Researcher: The target is a response regulator from Rhodobacterales, possibly a single domain of it: MRQKILILEDSTLLAMLIEDTLEMAGYDDYILCKSEQAALAAITTEKPTFALLDFNLGDNLNSLRVAKALRDNAVPFFFLTGYSENLGIIPENLGEVRIVNKPFKTADLANLIKQQLSAPDASEDNG

The starting minibinder is: QSLKEEFEGMALELFYVLAKHIRKGSPETFREIMKGFKNKERDEALKKLLEFYKERGIYFSEEDIEILKIVFKTFIRVYPKELQ

The predicted pose of the binder on its target:
Amino acid sequence: MRQKILILEDSTLLAMLIEDTLEMAGYDDYILCKSEQAALAAITTEKPTFALLDFNLGDNLNSLRVAKALRDNAVPFFFLTGYSENLGIIPENLGEVRIVNKPFKTADLANLIKQQLSAPDASEDNG
Amino acid sequence: QSLKEEFEGMALELFYVLAKHIRKGSPETFREIMKGFKNKERDEALKKLLEFYKERGIYFSEEDIEILKIVFKTFIRVYPKELQ
């Protein structure tokens, strides 16, 4: 299955690291979004098949609205979270959500992405 | 504080990505940056890195720049041979 991966990340540095991780995992079709608005638009216009969401978007904003839109469109995703982020505000209606803590090793993240995307029809039931 | 801890754990991988980009784009700039590390001129090395990306339309926030300072400070003791 061909993958188109949405990246929601407002840090230029982290975006470079995530893009390198995706390339390492064998994925070269990705869309970088630096804001909630850009990500929400990209879900409908680009139709991503997977997403990586930085949980903290700065200014006390988080990516929960984007996560909900991805779920509504049946698009699997991981949250990328920092040291002190309050994950207790993640609502139960998002279901079981994969959280990748920072710091992460790019090889580990690449392997998690490959595992998620290589299984046939896994996104609905393994969820 | 948490930003520092977060990026110290990824400093080598962040530096490797940056070094790979710079060496591919301008081997001379890469060598100048590495020379700056060896000569304890880290501020000058950072300035050259920022100029490389600025010339290519890529800009870093103040927060990213603080992360870059942490990366440069952390990396000087661990210089991967594959980047030479």

Modeller: All structures and binding changes here are computed predictions, not observations.

Researcher: In the binder's first helix, K20 forms a salt bridge with target D20. Does K to P at position 20 make the binder stickier?

Modeller: No, it is predicted to be less sticky, so the start remains the working design. The salt bridge goes, and binder L18 replaces H21 against target M16. Proline has no charge to offer and probably also distorts the helix.

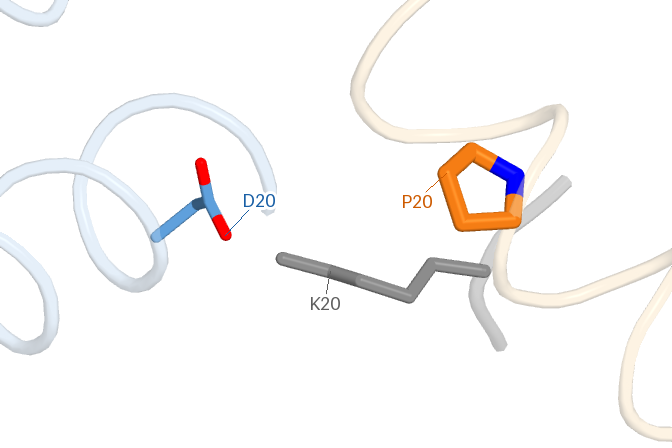
K to P at position 20 beside target D20, with the old side chain gray, the new one orange and target residues blue. Each close-up shows one of several predicted models, with close polar atoms joined by dashes; the text goes by what most predictions agree on, which may be fewer bonds.

Researcher: Is binding enhanced by E to K at position 55 with I to M at position 67? Binder E55 has no steady target contact, while I67 packs against target L13.

Modeller: Yes, predicted binding is enhanced, and this becomes the working design. K55 makes no lasting contact either, and M67 only grazes L13, so the contacts don't explain the gain.

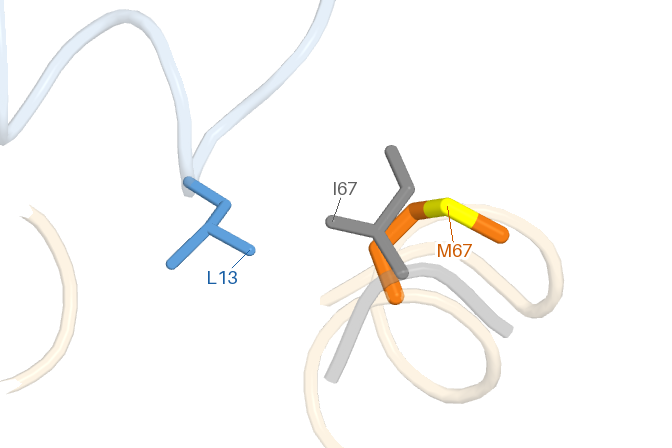
I to M at position 67, with target L13.

Researcher: Binder loop residue F60 rests on target T12, L13 and M16. Would F to W at position 60 be preferred?

Modeller: No, the working design is predicted to bind better. Tryptophan touches the same three residues, so its larger ring may simply fit less comfortably.

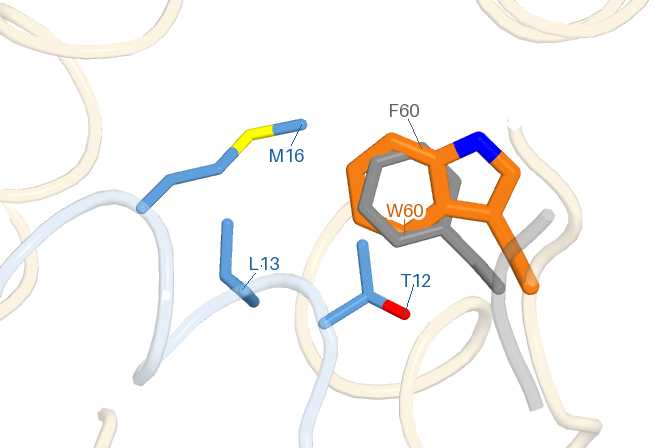
F to W at position 60, with target T12, L13 and M16.

Researcher: Binder L14 touches target L13 and L17, and binder L68 touches L13. Do L to Y at position 14 and L to D at position 68 make it stickier?

Modeller: No, far less sticky in the model, which finds no reliable binding arrangement. A buried charge or a rigid polar ring could each disrupt this greasy patch.

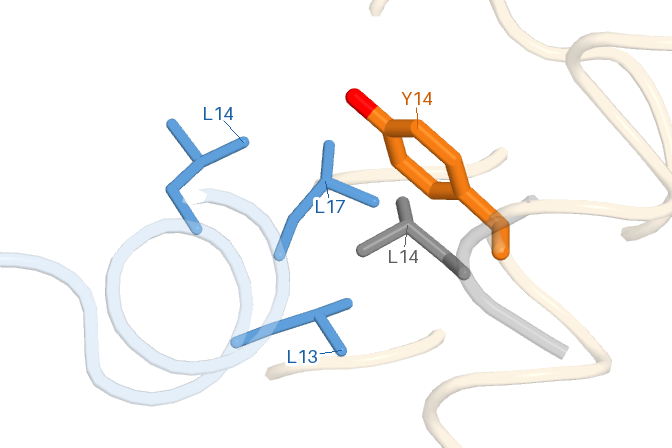
L to Y at position 14, with target L13, L14 and L17.

Researcher: Is binding enhanced by F to L at position 7 with L to F at position 68? Binder F7 currently lies against target L13 and L14, and L68 against L13.

Modeller: No, predicted binding is greatly diminished. L7 only brushes target L14, which binder L14 now contacts, and F68 still meets L13. Lost coverage at 7 or crowding at 68 could be responsible.

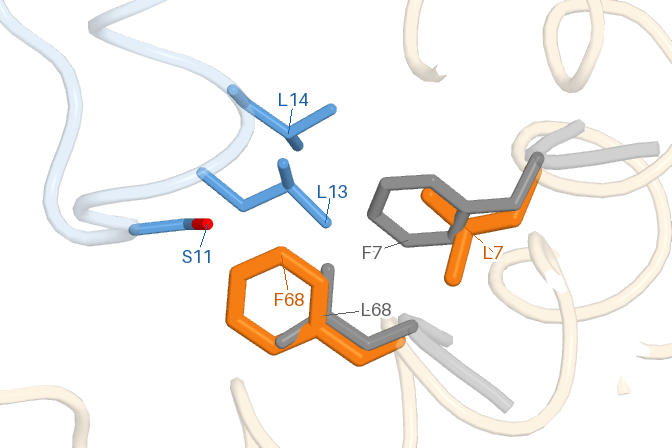
F to L at position 7 and L to F at position 68, with target S11, L13 and L14.

Researcher: Would L to V at position 14 with F to Y at position 60 be preferred? Both old side chains touch target L13, with L14 also on L17 and F60 on T12 and M16.

Modeller: No, the working design is expected to bind far better. V14 hardly reaches L17, Y60 loses M16, and binder Y59 loses its backbone hydrogen bond to T12. Valine may be too short, and tyrosine's hydroxyl may displace the loop.

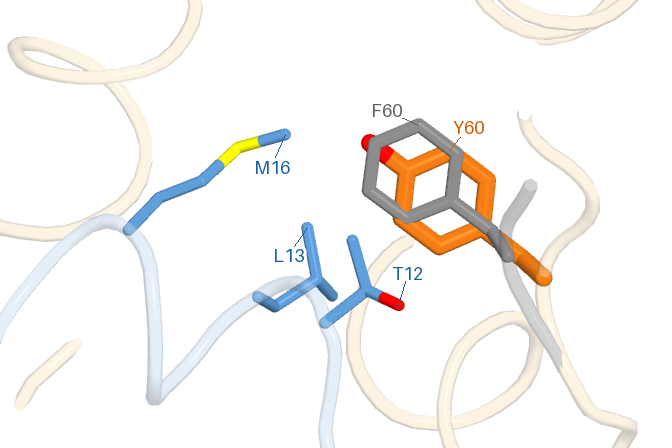
F to Y at position 60, with target T12, L13 and M16.

Researcher: Y53, in the binder's third helix, leans on target M16. Does Y to F at position 53 make it stickier?

Modeller: No, about equally sticky by prediction, and it is not kept. F53 still meets M16, although binder I58 no longer does. The hydroxyl seems dispensable.

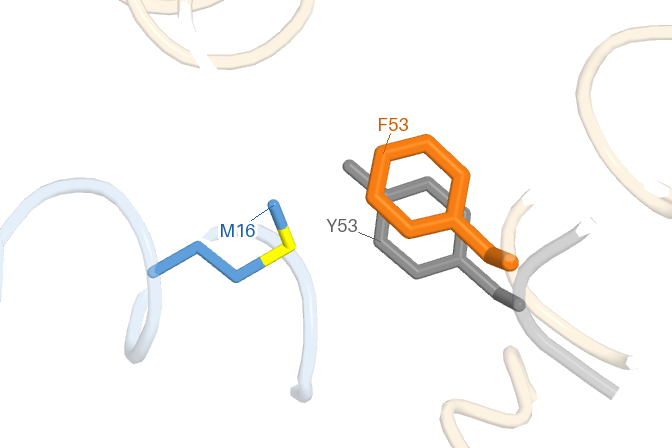
Y to F at position 53, with target M16.

Researcher: Is binding enhanced by L to Y at position 14 with Y to S at position 53? The old residues cover target L13 and L17, and M16, respectively.

Modeller: No, computed binding is sharply diminished, with no trustworthy placement of the binder. Tyrosine at 14 is again suspect, but serine also removes a ring from M16, so neither alone can be blamed.

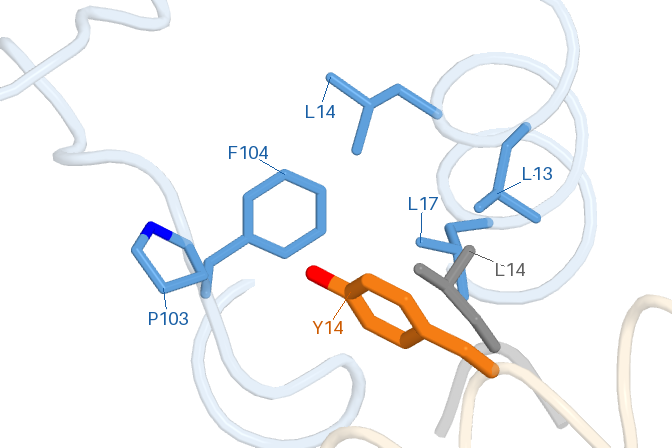
L to Y at position 14, with target L13, L14, L17, P103 and F104.

Researcher: Binder Y53 contacts target M16, while binder D64 hydrogen-bonds to target S11 and the backbone of T12. Would Y to I at position 53 with D to N at position 64 be preferred?

Modeller: No, the prediction strongly favors the working design and cannot place this mutant with confidence. Aspartate's charge may suit the exposed backbone amides where the target's helix begins, though losing the ring at 53 could also matter.

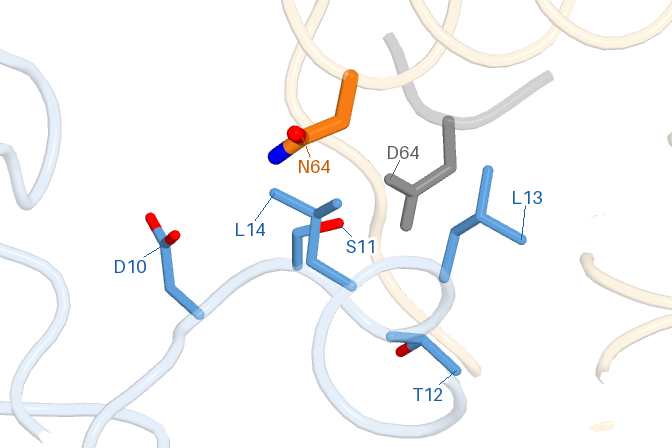
D to N at position 64, with target D10, S11, T12, L13 and L14.

Researcher: Binder E13 touches target K105 and hydrogen-bonds to T106, and D64 bonds to S11 and T12. Do E to D at position 13 and D to A at position 64 make it stickier?

Modeller: No, it is predicted to be much less sticky. D13 keeps the T106 bonds but loses K105, while A64 merely rests on L13. Binder Y59 loses its T12 bond, and other contacts shift. Losing the polar anchor at 64 is a plausible cause, though untested alone.

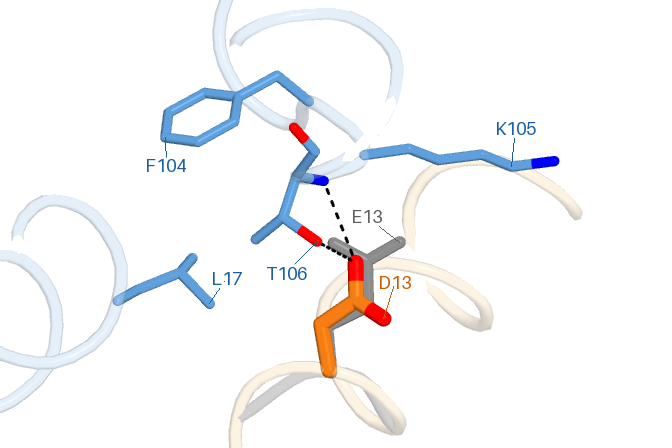
E to D at position 13, with target L17, F104, K105 and T106.

Researcher: Is binding enhanced by E to D at position 6 with L to W at position 14? Binder E6 lies against target K102, and binder L14 against L13 and L17.

Modeller: No, modelled binding is diminished. D6 only skims target P103 and K105. W14 keeps both leucine contacts, but binder H21 leaves M16. The shorter acid or the bulky ring may fit poorly.

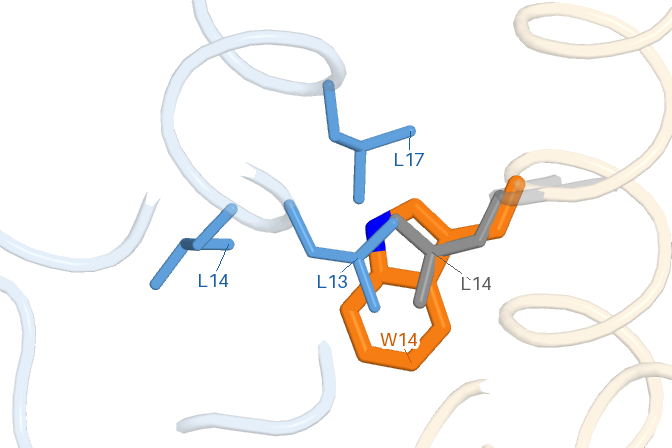
L to W at position 14, with target L13, L14 and L17.

Researcher: Would E to V at position 6 with E to S at position 13 be preferred? E6 touches target K102, while E13 touches K105 and bonds to T106.

Modeller: Yes, it is predicted to bind better and becomes the working design. V6 settles against target P103, F104 and K105, and binder F7 gains P103. S13 makes only glancing contact with L17 and T106. Nonpolar packing on the target's loop may outweigh the lost hydrogen bonds, but the two substitutions cannot be separated.

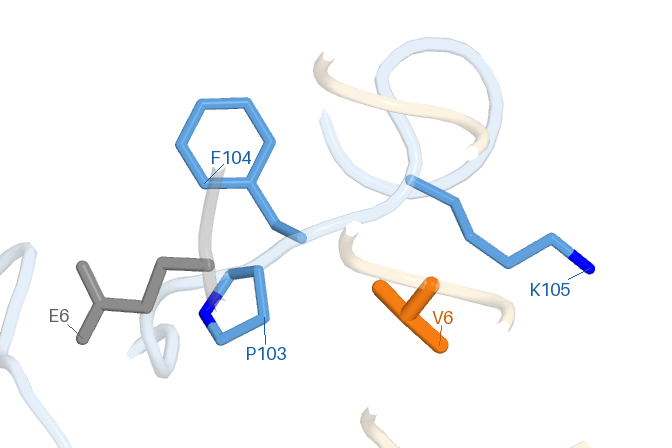
E to V at position 6, with the old binder laid onto the new pose beside target P103, F104 and K105.

Researcher: R42, in the binder's third helix, has no steady target contact. Does R to H at position 42 make it stickier?

Modeller: No, predicted stickiness is about the same, so R42 stays. Histidine also sits away from the interface.

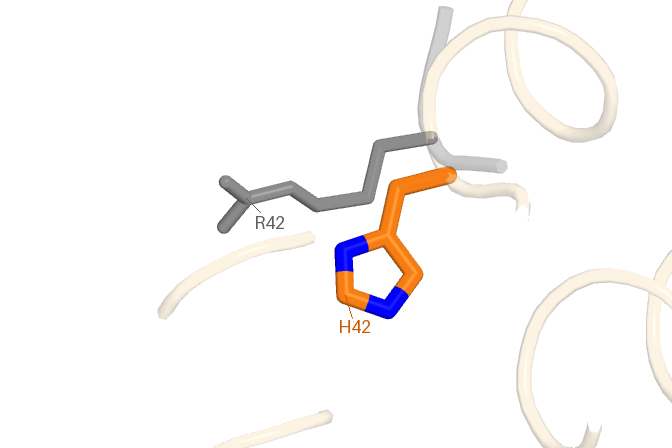
R to H at position 42, with no target residue near enough to draw.

Researcher: Is binding enhanced by L to M at position 14, where leucine meets target L13 and L17?

Modeller: Yes, it is enhanced in the prediction, giving a new working design. M14 keeps both contacts and adds target L14. Its long, flexible chain probably follows this surface better than short valine or rigid rings, although those came only in paired substitutions.

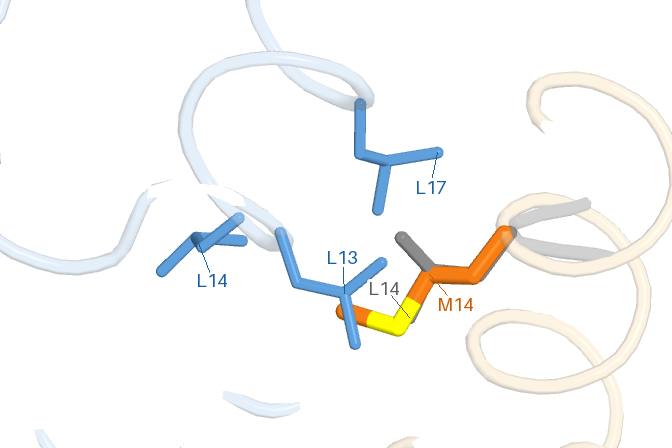
L to M at position 14, with target L13, L14 and L17.

Researcher: Binder F7 now rests on target P103, while Y79 has no lasting target contact. Would F to L at position 7 with Y to L at position 79 be preferred?

Modeller: No, the working design is expected to bind better. L7 still touches P103, joined by binder L3, and L79 stays off the target. An aromatic ring may suit proline better, or Y79 may support the binder's fold.

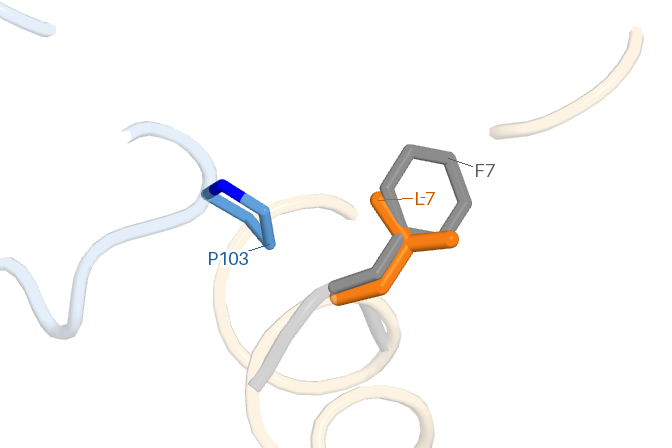
F to L at position 7, with target P103.

Researcher: Does E to K at position 41, a binder loop site without steady target contact, make it stickier?

Modeller: No, it is modelled as about equally sticky and is not adopted. Binder L3 picks up target P103, but K41 stays clear, probably too distant for its charge to matter.

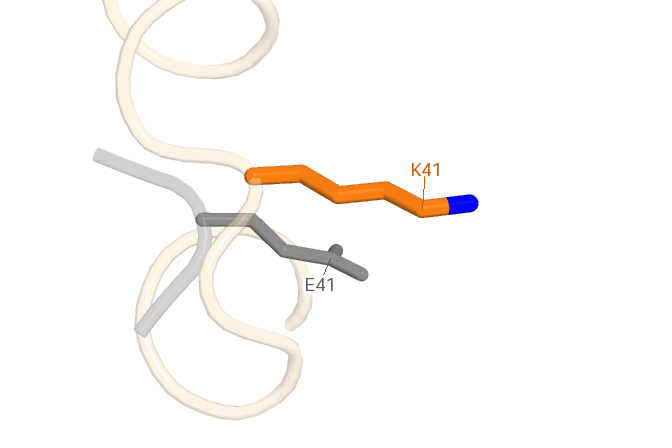
E to K at position 41, with no target residue near enough to draw.

Researcher: Is binding enhanced by V to L at position 78 with L to I at position 83? Neither binder residue holds a target contact.

Modeller: No, predicted binding is essentially unaltered, and the working design stands. Both conservative replacements remain outside the interface.

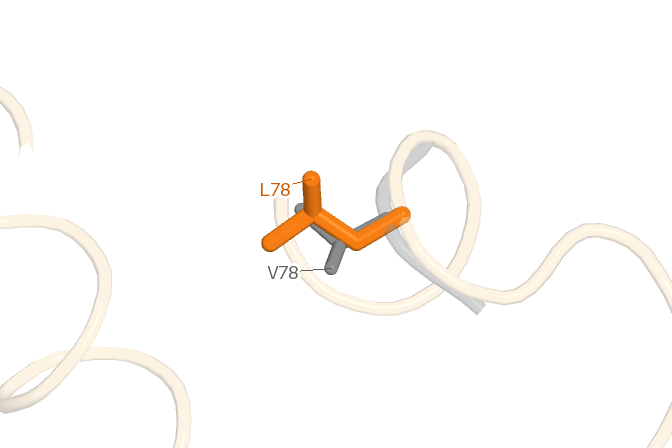
V to L at position 78, with no target residue near enough to draw.

Researcher: Which design is best overall?

Modeller: The one carrying V6, S13, M14, K55 and M67. It has a confidently modelled interface and is predicted to bind far better than the start: QSLKEVFEGMALSMFYVLAKHIRKGSPETFREIMKGFKNKERDEALKKLLEFYKKRGIYFSEEDIEMLKIVFKTFIRVYPKELQ

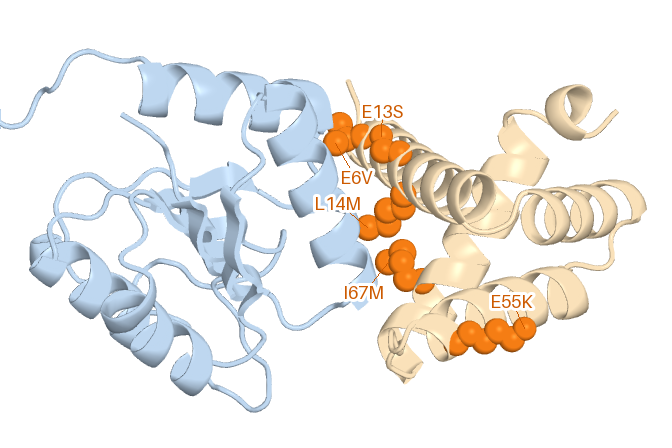
The final complex, with the target pale blue, the binder pale orange and side chains that differ from the start as orange spheres.

Researcher: What does this target want from a binder?

Modeller: The predictions favor nonpolar cover for target L13, L14, M16 and L17. Flexible methionine suits binder position 14, phenylalanine suits 60, and either tyrosine or phenylalanine serves at 53, with M67 and L68 also against L13. Binder V6, F7 and M10 give the target's loop around P103 further nonpolar partners.

At the edges, the predictions favor keeping binder D64 bonded to target S11 and T12, and binder K20 paired with target D20. The hydrogen bonds from position 13 appear expendable, at least alongside V6.

They argue against proline at 20 and tryptophan at 60. On the weaker evidence of paired substitutions, they also disfavor rings or valine at 14, leucine at 7, nonaromatic residues at 53, tyrosine at 60, replacing D64, and a charge or ring at 68.